Side-chain swaps in a nanobody against HypA

The target was the bacterial hydrogenase maturation nickel metallochaperone HypA, possibly just one domain of it: MHQGCDGSFGGGAGVVDKLRMMGYSGMAMPVETRLVCEGCGTSFQMKTMEDRCPQCGMVYGVTPCHAHDPRSIQAAGIGY

The starting binder was a nanobody of 123 residues: DVQLVESGGGLVQAGGSLRLSCAASGFPSNVVLIYWGRQAPGKGREWVSGIWIKVGSIYYASSVKGRFTISRDNAKNTLYLQMNNLKPEDTALYYCATIVALSEDSDDFYGYWGQGTQVTVSS

In silico complex, binder last:
Amino acid sequence: MHQGCDGSFGGGAGVVDKLRMMGYSGMAMPVETRLVCEGCGTSFQMKTMEDRCPQCGMVYGVTPCHAHDPRSIQAAGIGY
Amino acid sequence: DVQLVESGGGLVQAGGSLRLSCAASGFPSNVVLIYWGRQAPGKGREWVSGIWIKVGSIYYASSVKGRFTISRDNAKNTLYLQMNNLKPEDTALYYCATIVALSEDSDDFYGYWGQGTQVTVSS
């Protein structure tokens, strides 16, 4: 049994949509990861594949494929 | 195609131990994560423990940390979950699963999972 598809991502929203579809949003990051929020400048720890800035609500996502590389983390939008 | 077959489940009294095995075949070289999940009746799926292949880090859910140990035999393509000090709330269908990148440098991925093995912990 398997799940998956050929899909192109349209930035951070596409990543977050796939994480939600697969049920992986709550999956923990493989390495300790801190971000500076693009919306408000708050530094916070990203704990899961989908997480959000505690100050402004900017939603971030990363695929499991590149979750080890902070440069692959993408913003999906405030409140996404 | 990846095939995942779990075994080792059963009925055990609280405080007891079980060791689950997941025999894997057809693994491509681009496996990202291999993990155990579980699903109790009437509840959603829970990510229990996993091994991130590239970085080598290991995840445990807070509910099982200190009691469960994940391990892997690369030569046999087998994933194990040693479960000690079992509690009735550990009762669930336990399944082995993988995340595989679409290609070596792809952001996209497939998920595969087995049919599961039942663990029932009596009080």

The site on HypA was mostly loop, including Tyr24, Met27, Ala28, Pro30 and the stretch from Thr63 to His66, with Lys18 and Met22 contributed by helix. Numbering runs sequentially along each chain, with no antibody scheme applied. No affinity measurements back any of what follows; the structures and outcomes are all computed predictions. A script chose the swaps and made each candidate from the running best, which changed only when a candidate beat it.

The first candidate changed isoleucine 99 to leucine in CDR3, where the isoleucine lay against the target's Tyr24, Met27 and Pro64. Its predicted grip was looser than the starting design's. Leucine reached the same residues, so the contacts did not explain the loss, though its different branching may have fitted less snugly.

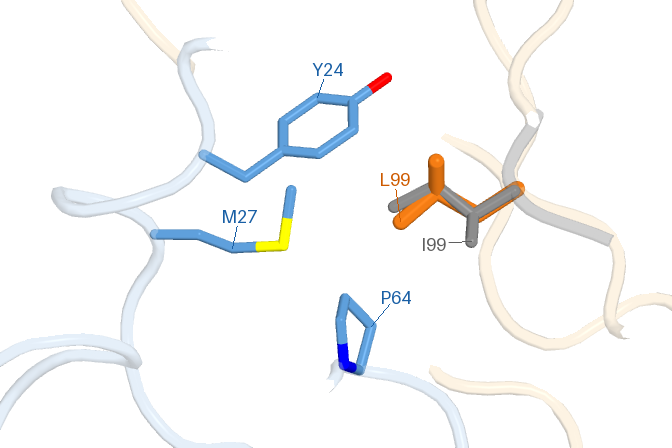
Isoleucine 99 to leucine, with the old side chain in gray, the new one in orange, and target Tyr24, Met27 and Pro64 in blue. Each close-up shows one of several predicted models, with close polar atoms joined by dashes; the discussion ignores those that don't recur across predictions.

Next came tyrosine 112 to isoleucine, at a CDR3 position with no lasting contact with HypA. Binding-wise, the candidate was predicted to be improved, and Ile112 was carried forward. The isoleucine made no lasting contact either, so any benefit was presumably indirect, perhaps through how the loop sat.

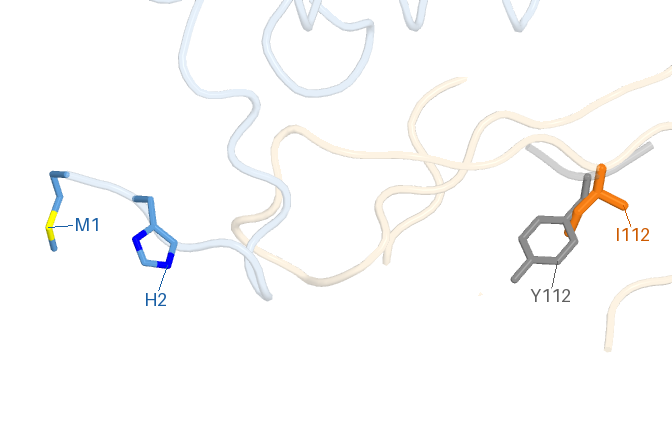
Tyrosine 112 to isoleucine, shown with target Met1 and His2.

Phenylalanine 109 to glutamine replaced a CDR3 residue that nestled among target Lys18, Met22, Tyr24, Thr63, Pro64 and Cys65 and made a backbone hydrogen bond to Lys18. The computed verdict was a large loss. Glutamine held on to only Pro64 and Cys65, hydrogen bonding to the latter's backbone, and binder Trp52 came off target Met27. A polar amide probably could not fill the largely hydrophobic space the ring had occupied.

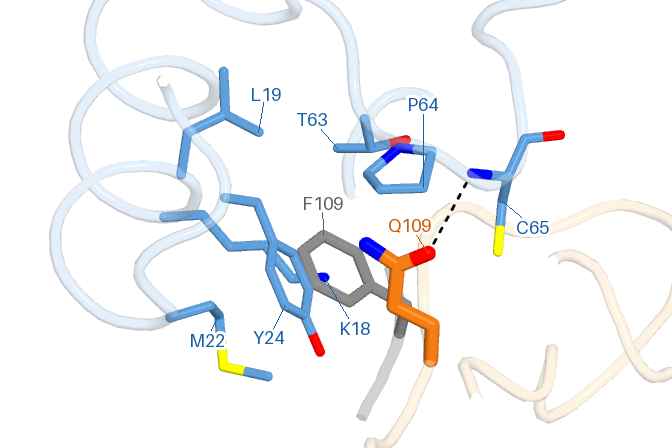
Phenylalanine 109 to glutamine, among target Lys18, Met22, Tyr24, Thr63, Pro64 and Cys65.

One candidate paired leucine 33 to phenylalanine in CDR1 with tyrosine 59 to phenylalanine in CDR2. The old residues rested on target Met27 and Ala28, respectively. The modelled grip was about as tight as before, so neither swap was kept. Both new rings retained those partners, although binder Val32 lost touch with target Cys65. Both positions seemed to accept phenylalanine, unless opposing effects cancelled.

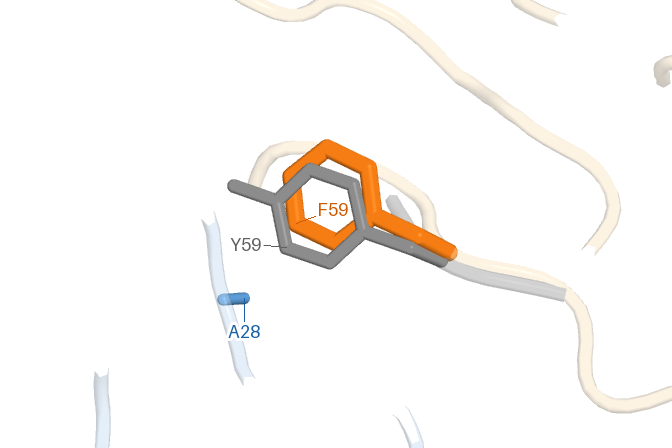
Tyrosine 59 to phenylalanine, beside target Ala28.

Leucine 33 to isoleucine then came with glutamate 104 to aspartate in CDR3. The leucine touched target Met27, while the glutamate had no consistent partner. Predicted binding was impaired. Ile33 still met Met27, Asp104 stayed unengaged, and binder Trp52 picked up target Ala67, none of which showed which swap was responsible.

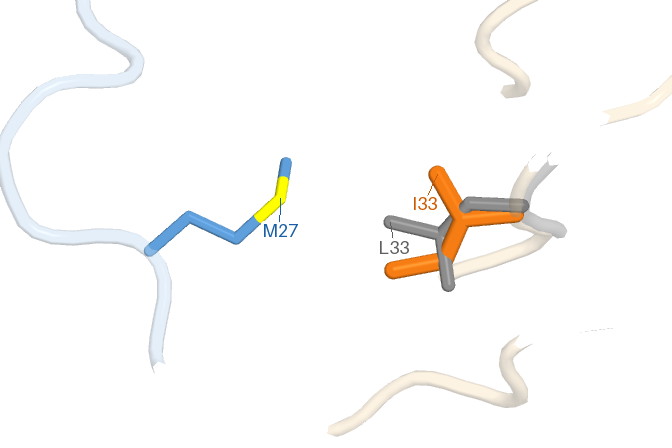
Leucine 33 to isoleucine, beside target Met27.

Leucine 33 to isoleucine was also tried alone, again replacing the side chain on target Met27. The prediction came back as a loss. Here isoleucine only grazed Met27, and binder Trp52 again reached target Ala67. This swap was therefore enough to hurt by itself. Since phenylalanine had seemed acceptable, branching right next to the backbone was a likelier problem than bulk.

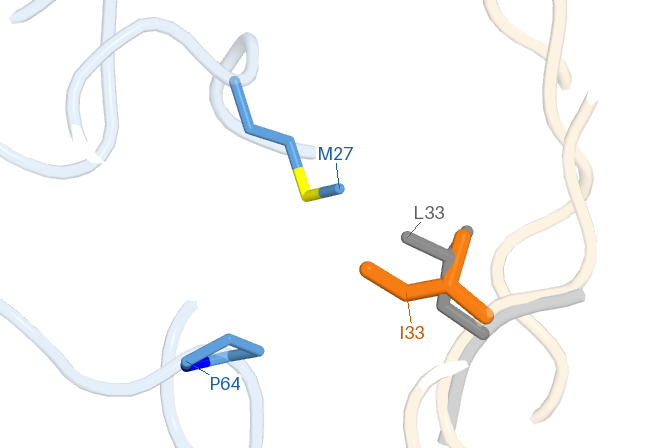
Leucine 33 to isoleucine, with target Met27 and Pro64.

Serine 106 to arginine altered a CDR3 residue that just brushed target Cys65 and His66. The expected grip was looser than that of the running best. Arginine made only a glancing contact with target Gly4, so the loop may have been accommodating a long, charged side chain for little return.

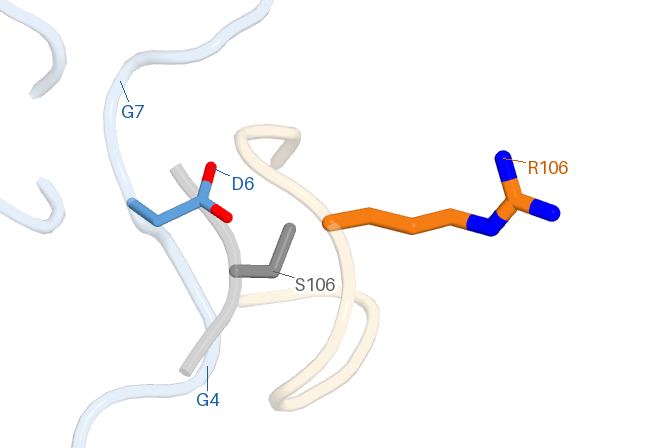
Serine 106 to arginine, with target Gly4, Asp6 and Gly7.

Tyrosine 110 to alanine removed a CDR3 ring that had no persistent contact with HypA. In binding terms, the model had this candidate impaired. Alanine had no such contact either, leaving the result unexplained at the interface. The ring might have helped support the loop around the binder's neighboring Phe109.

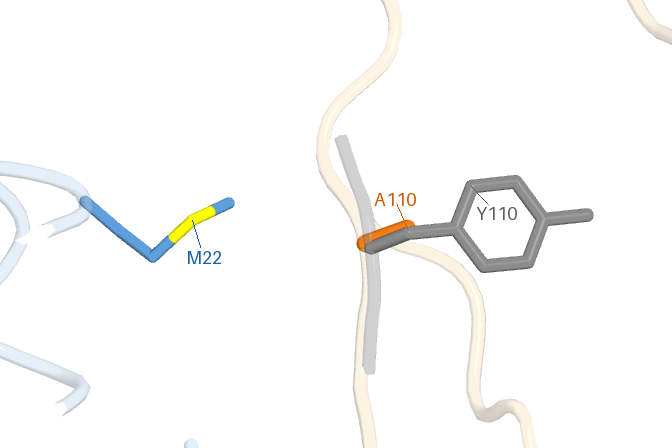
Tyrosine 110 to alanine, shown with target Met22.

Aspartate 105 to asparagine took the charge off a CDR3 residue in faint contact with target His66. The computed verdict was neutral, and the aspartate stayed. Asparagine skimmed target Asp6 and His66, and binder Val55 gained contact with target Val31. The charge at this peripheral position apparently mattered little.

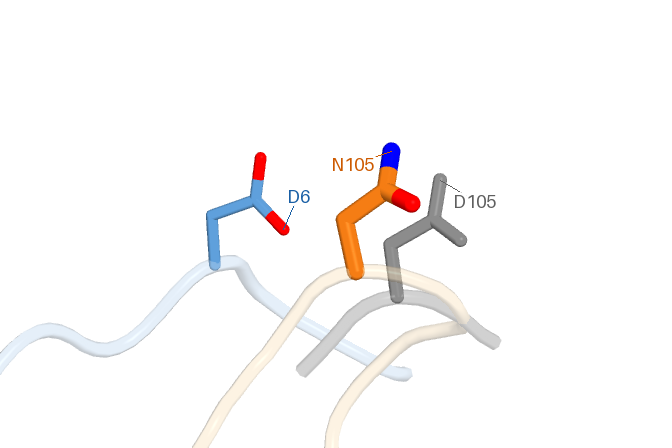
Aspartate 105 to asparagine, near target Asp6.

Leucine 102 to arginine and glycine 111 to aspartate arrived together in CDR3. The leucine had no regular partner, and the glycine only just reached target Met22 and Tyr24. The predicted grip was tighter, and both swaps joined Ile112 in the running best. Arg102 found no regular partner, but Asp111 lay against target Tyr24 and hydrogen bonded to it. Binder Tyr35 now did the same, and framework Trp47 settled against target Gly23. Tyrosine offers both a ring to cover and a hydroxyl to pair with, so fuller engagement of Tyr24 was a plausible cause, although neither swap was tested alone.

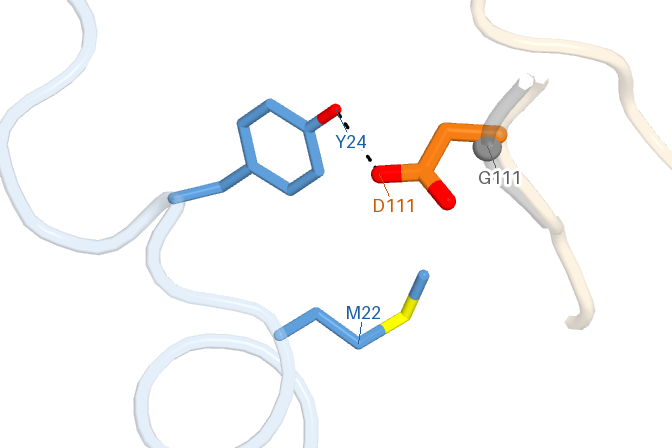
Glycine 111 to aspartate, with target Met22 and Tyr24.

Aspartate 108 to threonine changed the CDR3 residue that formed a salt bridge with target Lys18. Binding was predicted to suffer. Threonine lost the bridge and made only slight contact with target Cys65, which suggested that the lysine was better served by a negative partner.

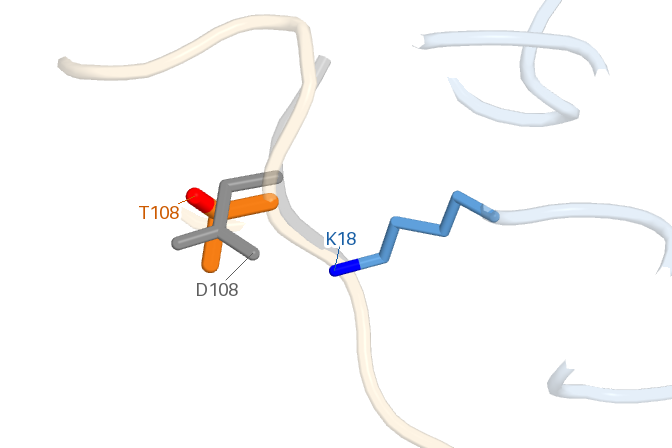
Aspartate 108 to threonine, beside target Lys18.

Isoleucine 99 to proline returned to the position resting on target Tyr24, Met27 and Pro64. The modelled result was a heavy loss. Proline kept Tyr24 and Pro64 but not Met27, and contacts shifted widely. Binder Val32, Trp47 and Val55 lost target Pro64, Gly26 and His68, respectively, while binder Trp52, Ala101 and Asp107 gained target Ala67, Cys65 and Val15. Proline's constrained backbone and missing amide hydrogen may have distorted the base of CDR3.

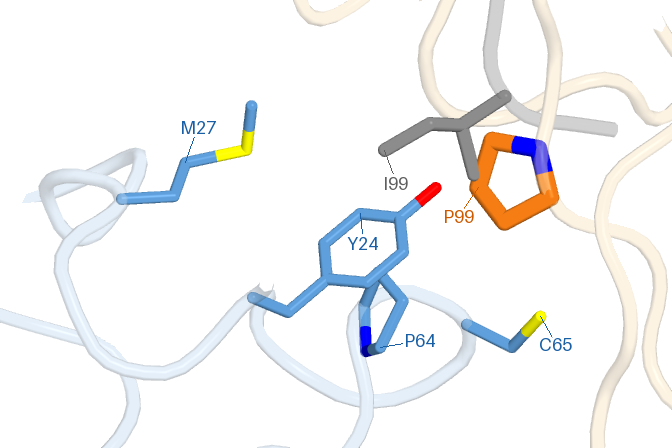
Isoleucine 99 to proline, among target Tyr24, Met27, Pro64 and Cys65.

Another candidate combined isoleucine 99 to leucine with phenylalanine 109 to methionine. Both old residues touched target Tyr24 and Pro64, with Ile99 also on Met27 and Phe109 also on Lys18, Met22, Thr63 and Cys65. The computed grip loosened. Leu99 kept its partners, but Met109 let go of target Lys18 and Met22. Binder Asp107 took up Lys18, while binder Tyr35 and Trp47 lost target Tyr24 and Gly23, respectively. Methionine may have filled the space less well, but Leu99 had already hurt alone, so methionine's share was uncertain.

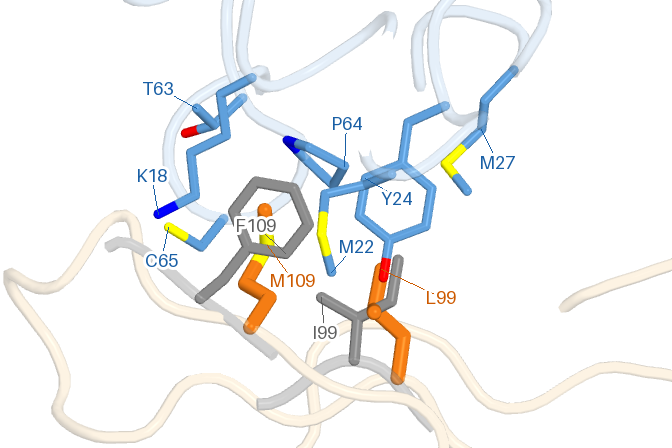
Phenylalanine 109 to methionine and isoleucine 99 to leucine, with target Lys18, Met22, Tyr24, Met27 and Thr63 to Cys65.

Alanine 101 to proline changed a CDR3 residue that lightly brushed target Cys65. Binding-wise, the prediction improved, and Pro101 entered the running best. Proline sat properly against Cys65, and binder Asp107 gained contact with target Phe9 and a backbone hydrogen bond to target Thr63. The added packing, perhaps with a stiffer loop, seemed to outweigh binder Arg102 now lying near the target's similarly positive Lys18.

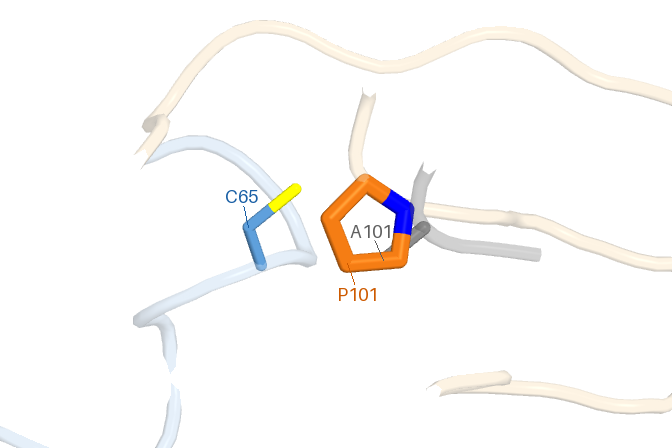
Alanine 101 to proline, beside target Cys65.

Proline 28 to threonine involved a CDR1 position with no sustained contact with HypA. The predicted verdict was neutral, and the swap was not kept. Threonine also stayed off the target, which probably explained the tolerance, although binder Val55 lost its contact with target Val31.

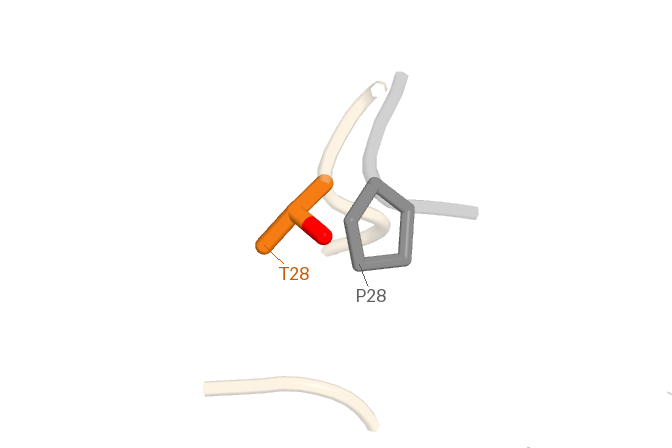
Proline 28 to threonine, with no target residue near enough to draw.

Arginine 102 to leucine and aspartate 111 to glycine restored both starting residues. Arg102 had been near target Lys18, and Asp111 had been hydrogen bonded to target Tyr24. The modelled grip was far looser. Neither restored residue held a stable contact, and binder Trp47 came away from target Gly23 and Gly26. Any relief from charge repulsion evidently fell short. Losing the Tyr24 interaction was the likelier cause, though again the swaps were not separated.

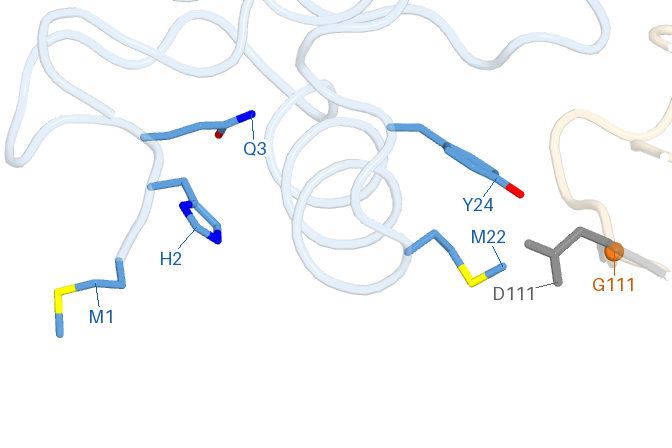
Aspartate 111 to glycine, with target residues including Met22 and Tyr24.

Aspartate 108 to tryptophan replaced a residue that by now touched target Phe9 as well as bridging to target Lys18. Expected binding was severely impaired. Tryptophan leaned on Lys18 without pairing its charge, and neither it nor binder Asp107 kept contact with Phe9. Together with the threonine result, this pointed to a need for negative charge here, with bulk perhaps adding to the cost.

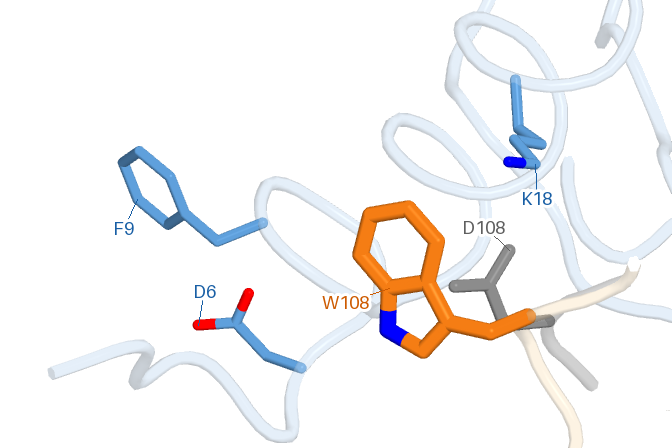
Aspartate 108 to tryptophan, with target Asp6, Phe9 and Lys18.

Isoleucine 99 to tryptophan was paired with proline 101 to leucine. The isoleucine lay on target Tyr24, Met27 and Pro64, and the proline on target Cys65. The computed verdict was a large loss. The complex could not be modelled reliably, so there were no new contacts to interpret. Crowding by the larger side chains was possible, but neither swap could be singled out.

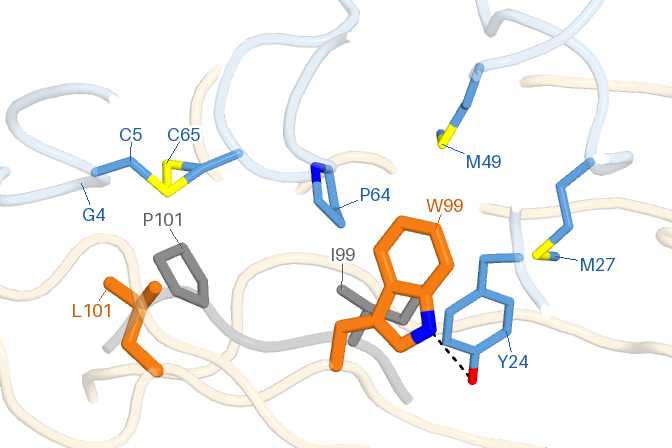
Isoleucine 99 to tryptophan and proline 101 to leucine, with target residues including Tyr24, Met27, Pro64 and Cys65.

The best design overall carried tyrosine 112 to isoleucine, leucine 102 to arginine, glycine 111 to aspartate and alanine 101 to proline. It was predicted to bind far better than the start, and its interface was modelled with confidence.

Its sequence was: DVQLVESGGGLVQAGGSLRLSCAASGFPSNVVLIYWGRQAPGKGREWVSGIWIKVGSIYYASSVKGRFTISRDNAKNTLYLQMNNLKPEDTALYYCATIVPRSEDSDDFYDIWGQGTQVTVSS

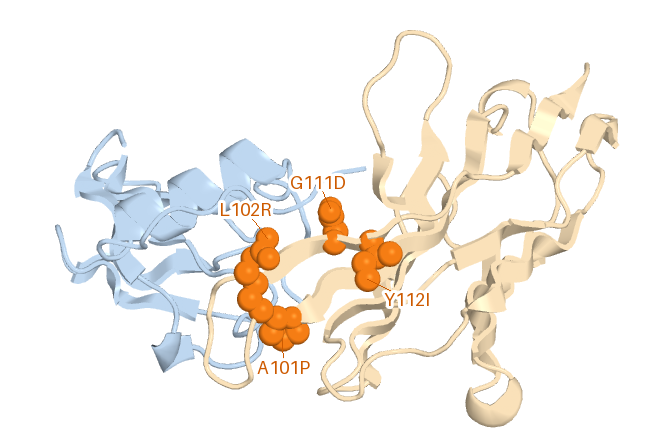
The whole final complex, with HypA in pale blue, the nanobody in pale orange and the side chains that differ from the start as orange spheres.

For a binder to this site, the predictions favored a hydrophobic center with well-placed polar partners around it. In CDR3, that meant isoleucine at 99 against target Tyr24, Met27 and Pro64, a phenylalanine ring at 109 reaching from target Lys18 and Met22 across to Cys65, and proline at 101 on that cysteine. They also favored aspartate at 108 for target Lys18, and aspartate at 111 for target Tyr24, the latter tested only alongside Arg102. At binder position 33, leucine and apparently phenylalanine suited target Met27. The binder's Val32, Tyr35, Trp52, Val55, Ser57, Tyr59 and Asp107, with framework Arg45 and Trp47, supplied the remaining contacts, though of these only Tyr59 was ever swapped.

The predictions argued against leucine or proline at 99, glutamine at 109, isoleucine at 33, arginine at 106 and giving up the acid at 108. They also favored Tyr110 over alanine and Ile112 over tyrosine without any lasting target contact, so CDR3 positions off the interface could not be treated as free to change.